# Substitutions in an antibody Fv designed against acyl carrier protein

The target is a eukaryotic acyl carrier protein: MLRSFAGRVGLLARLRPAAEAAGRDTGACAAVSGWRLFSTSFVDKKEAADRIIEVVKNFDKVDPAKVEASSHFARDLGLDSLDTTEVVMAIEEEFGIEIPDAEADKIQTVSDAIEFISTTPGAK

The starting Fv is: VH: QITLKESGPTLVKPTQTLTLTCTVSGFSLTDYRVHWIRQPPGKALEWLGVILGGGLTRYNAAFMSRLTITKDNSKNQVVLTMNNMDPVDTATYYCARGISGKLAFAYWGQGTLVTVSS VL: DIQMTQSPSSLSASVGDRVTITCKASQDIYDRLAWYQQKPGKAPKLLIYDASSRHTGVPDRFSGSGYGTDFTFTISSLQPEDIATYFCQQQKSTPKTFGQGTKLEIK

Folding the sequences together gives this model.
């Protein structure tokens, strides 16, 4: 089972001495909150809500019109436990984190996911 | 102290089923997921699959027809079963756990080389 | 699947040199990239995650940068113990995929 490799695009950009995290990009980071380049950031609750709702709306078995912050995955969106696990994993991928299984078990509504993401250090 | 250790046969004949056991210590299998990753000699690592704390699994589509991951939480054991082994499946097999809260692998077993040959 | 392409495939450098390795993803992975060091016969060791965050205990001579599809790993001053193969890994989606590796040797 060998994976195909895409052609190499090639040219290496040298890291500049200010290779502090994402802040290496000039003027790009976190001006709104005054974040330091070395500190853990949090995703704003409104941003988390918007992104999570979009992830849930794009899940194949979900009727997008039924998705809102109060929506319950099983009761309102009709998802079984396997589907709910897949939606939670899609949320992990969106925010670049792994949700501990104990916390994942507590996520039953879109609002639960929003609250968890917005209070999790390192979600992006 | 978090540790993972793979055990099982090091030589398997073509068409046989491989069974490997990952024994973990320092964390609960109900709280953390465990991944299986392999490395053919001289080649890139390949992610095989994961078992979640609740027992659900996800597999790499390339292997999913032959691959089963199970666990026994009370024994701290995660078991990889791979059917119909072929010489191309010769690799070092690792179990691994991520950094708490991140999707990168900080904790690895030592690995076990499984050779598939007649 | 997201394909990860590293360059160069091998590299020879002297102690004290600055070493740079690149990794390119076949699609946008944002900053979701990890770098590993692997010595012969050993499991990979995580060095960098989220493109630029050093894992606990990793010396500051190791650094990473990049966003989107193009990523760079740098050893600012090569040490004798840095002989290894180095891999990138995309952290964005399943299946997690790895670069083919860069074998680093010391002259």
């Amino acid at each position: 089972m060998l994976r195909s490799f895409a052609g190499r695009v090639g040219l290496l950009a040298r890291l500049r001495p200010a290779a502090e995290a994402a802040g290496r990009d000039t003027g790009a980071c976190a001006a709104v909150s005054g974040w330091r380049l070395f500190s853990t950031s949090f995703v704003d609750k409104k941003e988390a809500a918007d992104r999570i709702i979009e992830v849930v709306k794009n899940f194949d078995k979900v009727d997008p019109a039924k998705v809102e912050a109060s929506s319950h995955f099983a009761r309102d969106l009709g998802l079984d436990s396997l589907d709910t696990t897949e939606v939670v994993m899609a949320i992990e991928e969106e925010f670049g984190i792994e949700i501990p299984d104990a916390e994942a078990d507590k996520i039953q509504t879109v609002s639960d996911a929003i609250e968890f993401i917005s209070t999790t250090p390192g979600a992006k | 102290q978090i540790t993972l250790k793979e055990s099982g046969p090091t030589l398997v004949k073509p068409t046989q089923t491989l069974t490997l056991t990952c024994t973990v210590s320092g964390f609960s299998l109900t709280d953390y997921r465990v991944h299986w990753i392999r490395q053919p000699p001289g080649k890139a690592l390949e992610w095989l699959g994961v078992i979640l704390g609740g027992g659900l699994t996800r597999y790499n589509a390339a292997f999913m027809s032959r691959l089963t991951i199970t666990k026994d939480n009370s024994k701290n054991q995660v078991v990889l079963t791979m059917n119909n082994m072929d010489p191309v499946d010769t690799a070092t097999y690792y179990c691994a756990r991520g950094i708490s809260g991140k999707l990168a692998f900080a904790y690895w077993g030592q690995g076990t080389l499984v050779t598939v040959s007649s | 699947d997201i394909q990860m392409t590293q360059s160069p495939s091998s590299l020879s450098a002297s102690v004290g040199d600055r070493v740079t390795i690149t990794c390119k993803a076949s699609q946008d992975i944002y900053d979701r990239l990890a770098w590993y060091q692997q010595k012969p016969g050993k499991a990979p060791k995580l060095l960098i995650y989220d493109a630029s965050s050093r894992h606990t205990g990793v010396p500051d001579r190791f650094s990473g940068s990049g966003y989107g599809t193009d990523f760079t790993f740098t050893i600012s001053s090569l040490q004798p113990e840095d002989i290894a193969t180095y891999f990138c890994q995309q952290q964005k989606s399943t299946p997690k995929t790895f670069g083919q590796g860069t074998k680093l040797e010391i002259k």

The site comprises an acidic helix bearing E86, E92, E93 and E94, the following loop from G96 to I99, and D101 beyond it. L82, T85 and M89 offer uncharged surface, while R51 and the C-terminal K124 add positive charge.

Each chain is numbered sequentially; antibody residues are marked VH or VL, and unmarked residues are the target's. All structures and binding changes here are computed predictions, not measurements. Each design is built on and compared with the reference, the best design so far.

## 1. VL K92V

VL K92V leaves predicted binding essentially where it was. Both lysine and valine at this CDR-L3 position only graze E93. The Fv shifts and trades some contacts for others, and the starting design remains the reference.

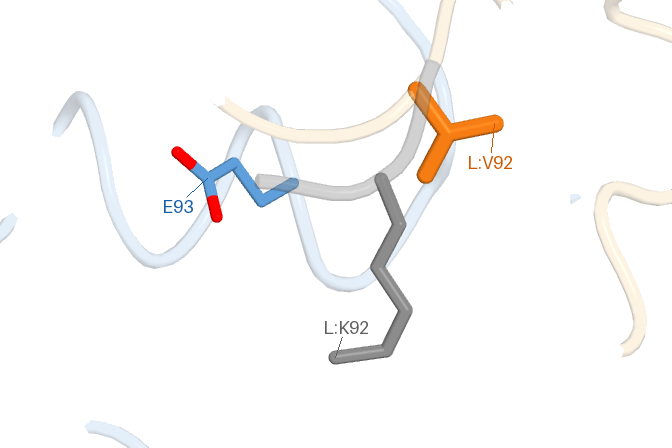
VL K92V near E93, with the old side chain gray, the new one orange and the target blue. The close-ups each come from a single predicted structure, whose polar contacts are dashed; the discussion ignores those that don't recur across predictions.

## 2. VH L56P

With VH L56P, modelled binding holds steady. Proline rests against T85 from CDR-H2 as leucine does, although the pose moves and VH R33 loses its salt bridge to D101. Leucine stays.

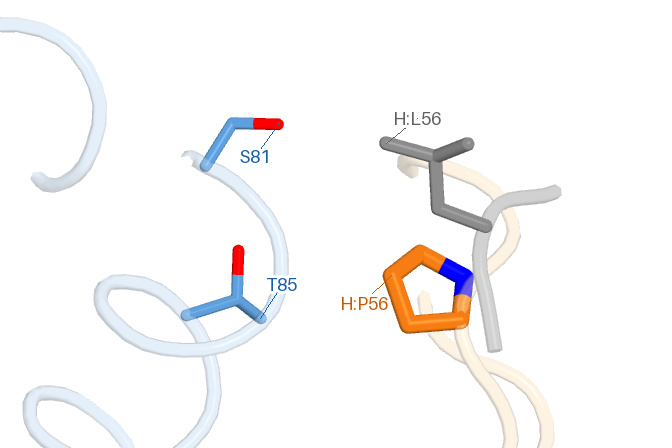
VH L56P with target S81 and T85.

## 3. VH K102N

The predicted effect of VH K102N on binding is negative. This CDR-H3 lysine lies against G122 and hydrogen-bonds to its backbone, despite the like charge of K124 nearby. Asparagine may be too short to do the same, but the variant cannot be placed reliably.

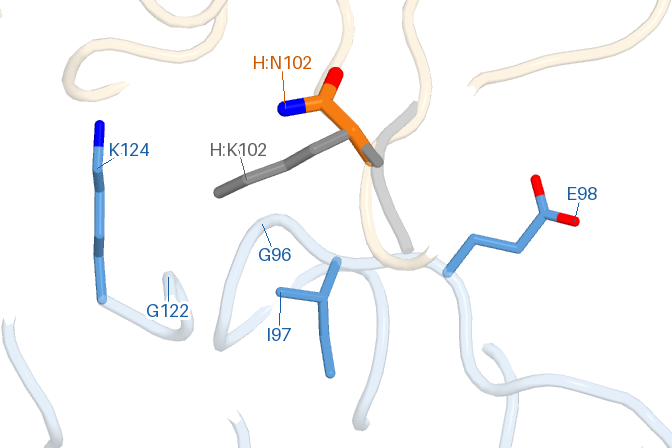
VH K102N laid onto the reference pose, with target G96–E98, G122 and K124.

## 4. VL K96E

Set against the reference, VL K96E is far inferior in computed binding. The CDR-L3 lysine hardly meets E93, and the variant's pose is uncertain, so direct contacts do not explain the drop. Reversing a charge beside the acidic helix plausibly turns attraction into repulsion.

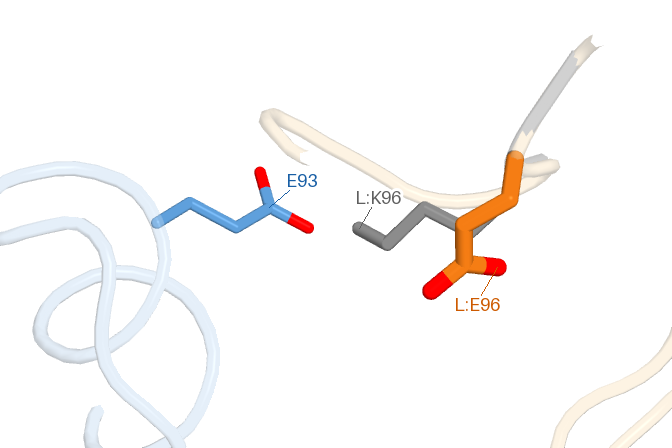
VL K96E laid onto the reference pose, with target E93.

## 5. VL T97A

VL T97A appears neutral for predicted binding. Neither side chain at this CDR-L3 position keeps contact with the target. A shift costs VL D31 its packing against K124 and VL R32 its hydrogen bond to the E93 backbone, apparently harmlessly. Threonine stays.

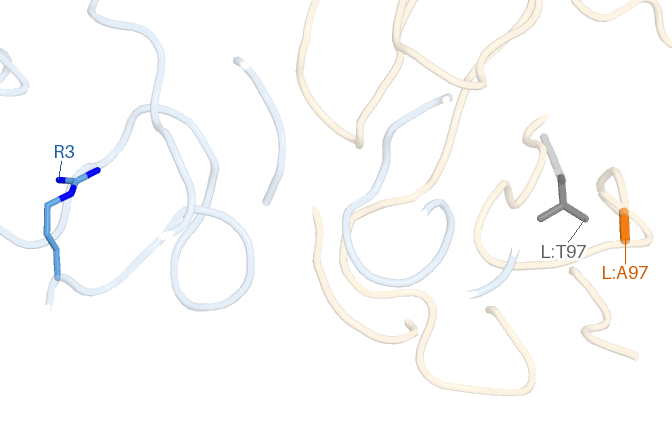
VL T97A with target R3.

## 6. VL S52I

For VL S52I, expected affinity shows no real departure from the reference. Neither serine nor isoleucine engages the target from this part of CDR-L2, so the added hydrophobic bulk probably finds no partner. The substitution is not kept.

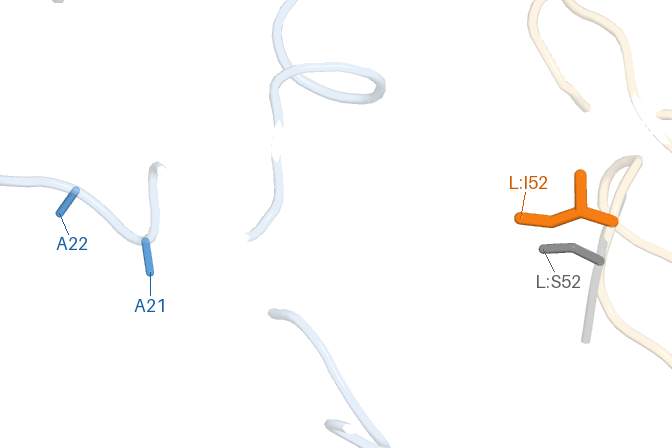
VL S52I with target A21 and A22.

## 7. VL D50N

VL D50N pushes predicted binding downward. The CDR-L2 aspartate lies against K124 and forms a salt bridge with it. Asparagine is similar in size but neutral, which points to lost charge as the cause, although no dependable pose confirms this.

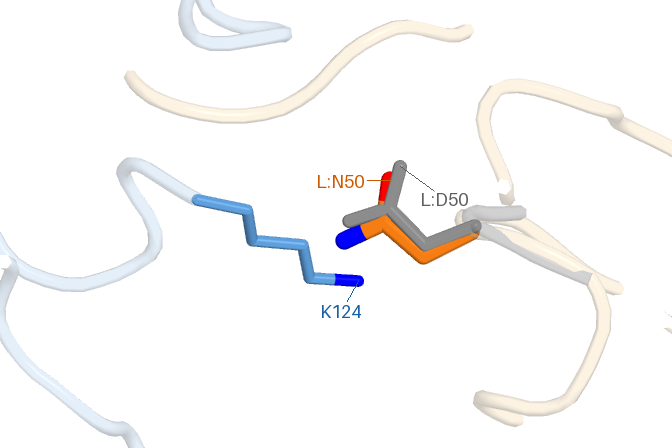
VL D50N laid onto the reference pose, with target K124.

## 8. VH R33Q

With VH R33Q, modelled binding deteriorates sharply. This CDR-H1 arginine forms salt bridges with E92, E98 and D101 and a hydrogen bond to the I99 backbone. The variant's placement is unresolved, but a shorter, uncharged glutamine is unlikely to sustain that network.

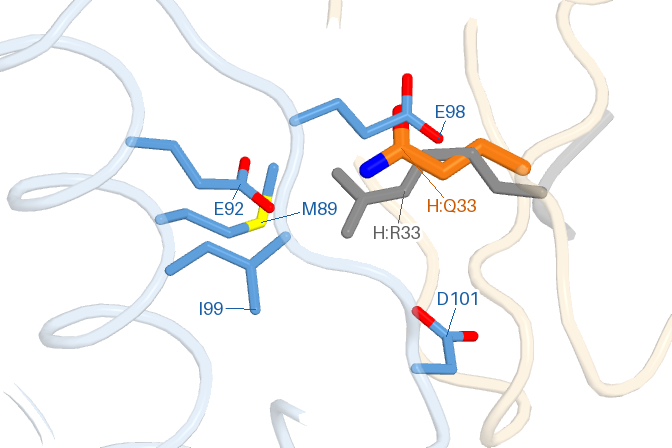
VH R33Q laid onto the reference pose, with target E92, E98, I99 and D101.

## 9. VL D50Q

The computed effect of VL D50Q on binding is strongly negative. Like asparagine, glutamine gives up the charge that pairs with K124. Its extra length may also crowd the site and account for the larger loss, though the pose is again uncertain.

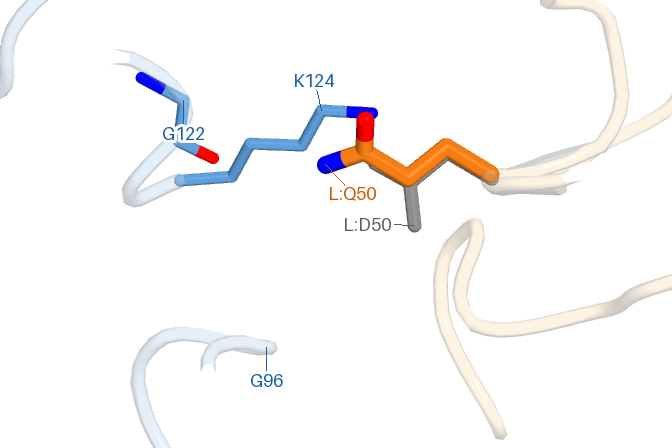
VL D50Q laid onto the reference pose, with target G96, G122 and K124.

## 10. VH L103Y

Compared with the reference, VH L103Y is predicted to be an inferior binder. The CDR-H3 leucine nestles against G96, I97 and E98. Tyrosine yields no trustworthy pose, perhaps because its ring is too large to fit against this loop.

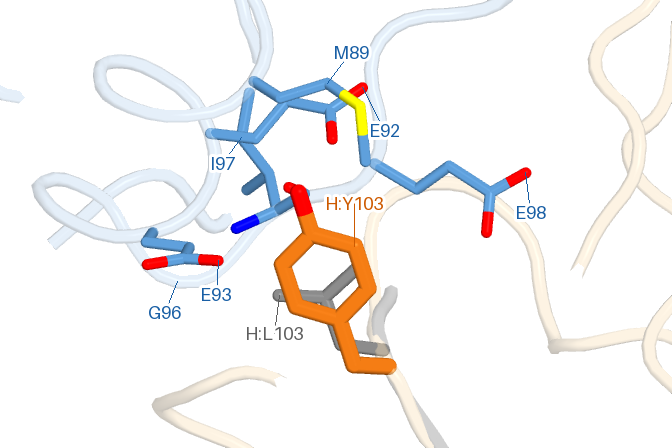
VH L103Y laid onto the reference pose, with target M89, E92, E93 and G96–E98.

## 11. VH G98H

VH G98H appears to boost predicted binding greatly. Glycine at this CDR-H3 position makes no lasting contact, whereas histidine packs against the target's E98 and hydrogen-bonds to it. This probably reinforces the hold on a glutamate already engaged by VH R33, outweighing a lost hydrogen bond from VL R32 to the E93 backbone. The design becomes the reference.

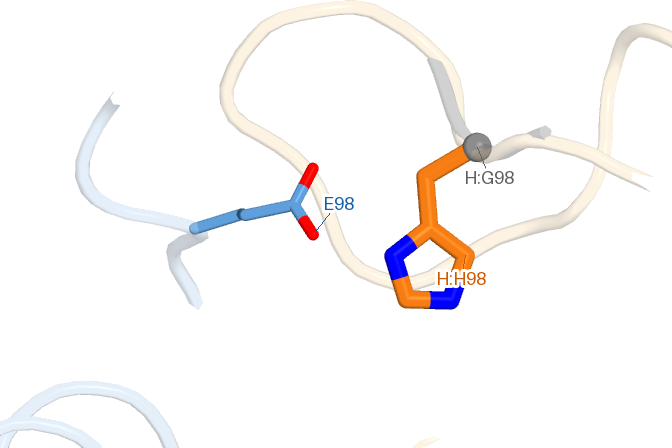
VH G98H with target E98, the old binder laid onto the new pose.

## 12. VH L56W

For VH L56W, expected affinity is about level with the reference. Tryptophan keeps leucine's contact with T85 and spreads onto S81 and L82. Covering more surface brings no clear benefit here, and leucine stays.

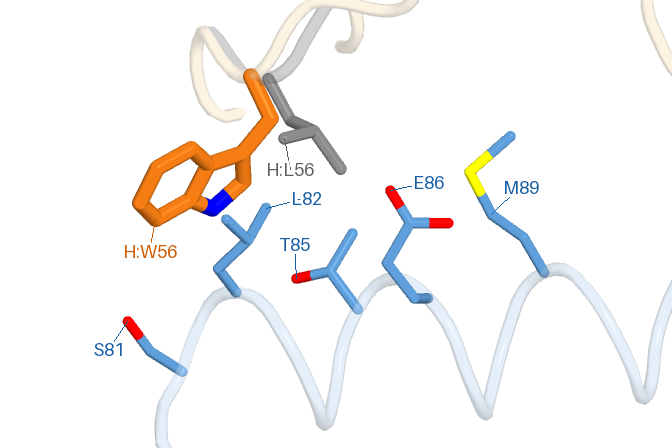
VH L56W with target S81, L82, T85, E86 and M89.

## 13. VH K102T

VH K102T drives predicted binding steeply downward. Lysine still hydrogen-bonds to the G122 backbone in the reference, while the threonine variant has no reliable pose. As with asparagine, losing lysine's reach or charge seems to cost more than is gained by easing repulsion from K124.

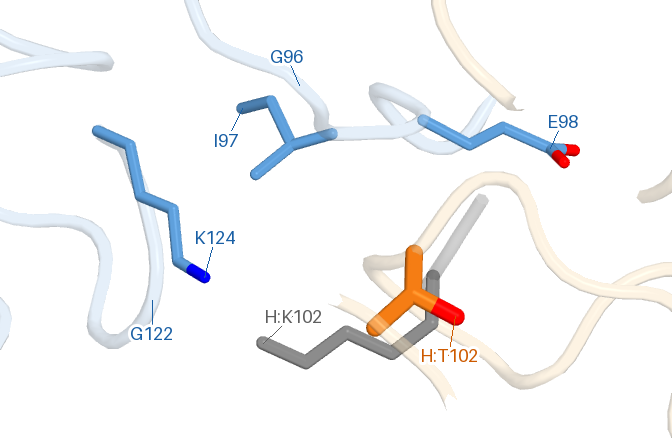
VH K102T with target G96–E98, G122 and K124.

## 14. VL Y30K

With VL Y30K, modelled binding improves. The CDR-L1 tyrosine hydrogen-bonds to the backbone of target L12; in a shifted pose, lysine instead forms a salt bridge with E94. That pairing presumably outweighs the nearby positive charge of R51. The substitution joins VH G98H in the reference.

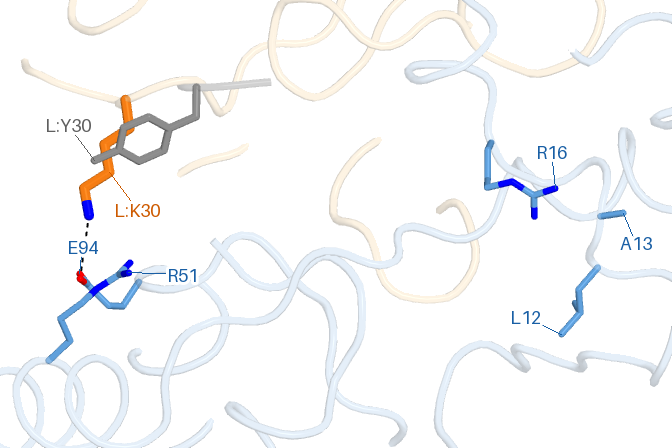
VL Y30K with target L12, A13, R16, R51 and E94.

## 15. VH L56P and VH I99M

The joint effect of VH L56P and VH I99M on predicted binding is positive. The pose shifts, and proline meets L82 where leucine met T85. In CDR-H3, methionine only brushes E98, as isoleucine does. Proline alone is neutral on the earlier reference in design 2, and methionine is not tested alone, so neither can take the credit. Both enter the reference.

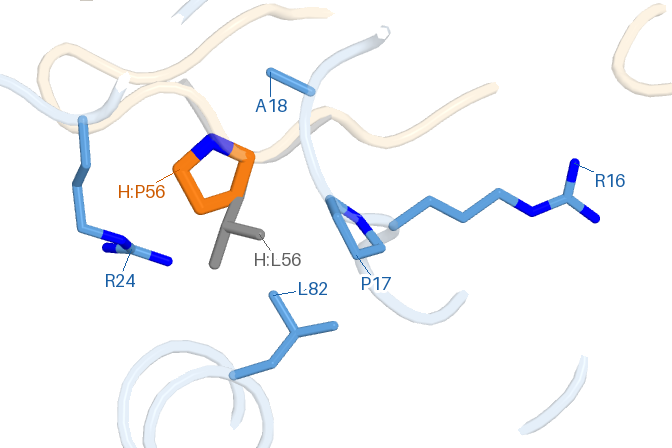
VH L56P with target R16, P17, A18, R24 and L82, the old binder laid onto the new pose.

## 16. VH L103I

Set against the reference, VH L103I is far inferior in computed binding. Isoleucine keeps leucine's contacts with G96 and I97 but loses E98. As the Fv moves, VH R33 loses its salt bridge to E98 and VH P56 leaves L82. Branching closer to the backbone apparently spoils the fit, even at equal size.

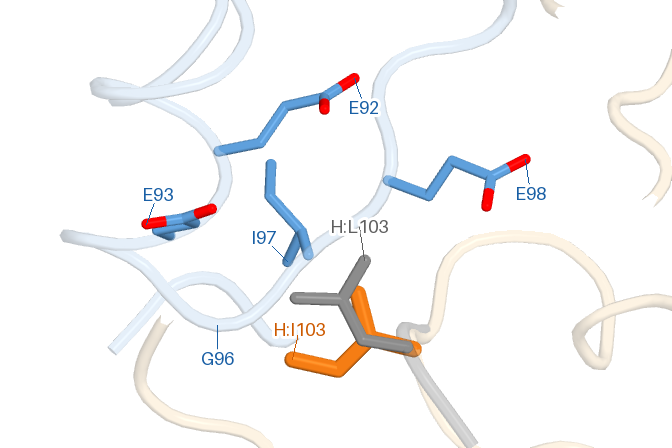
VH L103I with target E92, E93 and G96–E98.

## 17. VH Y32P

VH Y32P appears neutral for predicted binding. The CDR-H1 tyrosine only skims D101, and proline makes no persistent contact, so there is probably little to lose. The reference keeps tyrosine.

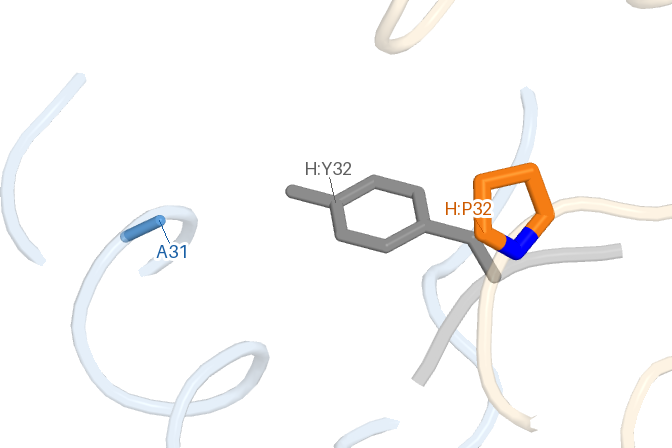
VH Y32P with target A31.

## What the target wants from a binder

Design 15 is the best overall, and its predicted binding is far better than the starting design's. It carries VH L56P, VH G98H, VH I99M and VL Y30K: VH: QITLKESGPTLVKPTQTLTLTCTVSGFSLTDYRVHWIRQPPGKALEWLGVILGGGPTRYNAAFMSRLTITKDNSKNQVVLTMNNMDPVDTATYYCARHMSGKLAFAYWGQGTLVTVSS VL: DIQMTQSPSSLSASVGDRVTITCKASQDIKDRLAWYQQKPGKAPKLLIYDASSRHTGVPDRFSGSGYGTDFTFTISSLQPEDIATYFCQQQKSTPKTFGQGTKLEIK

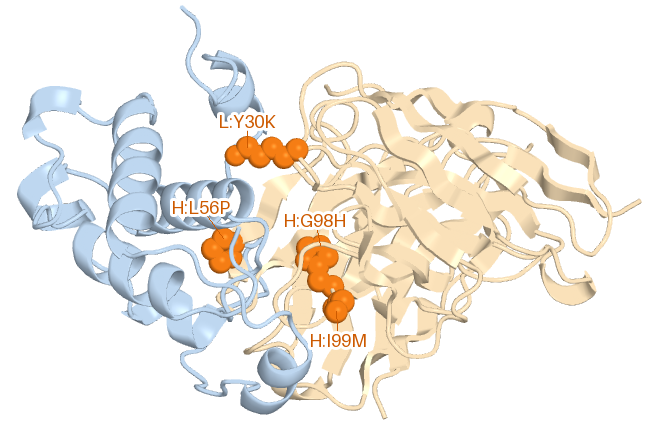
The final complex, with the target pale blue, the Fv pale orange and side chains that differ from the start as orange spheres.

The predictions favor a close grip on the loop around the target's E98. VH R33 supplies a long, positive side chain to the acidic cluster, and VH H98 adds a ring that both packs and hydrogen-bonds. VH G101 pairs with the loop's backbone, while VH L103 fits against the loop better than either isoleucine or tyrosine.

Around this core, they favor lysines at VL 30 and VL 96 toward the acidic helix, a lysine at VH 102 reaching G122, and a short, negative aspartate at VL 50 opposite K124. VH 56 is more permissive, accepting leucine, proline or tryptophan.

They argue against neutralizing VH R33 or VL D50, reversing the charge of VL K96, replacing VH K102 with a short neutral residue, or reshaping VH L103. Sparse contact alone does not make a position safe to change, as VL K96E illustrates.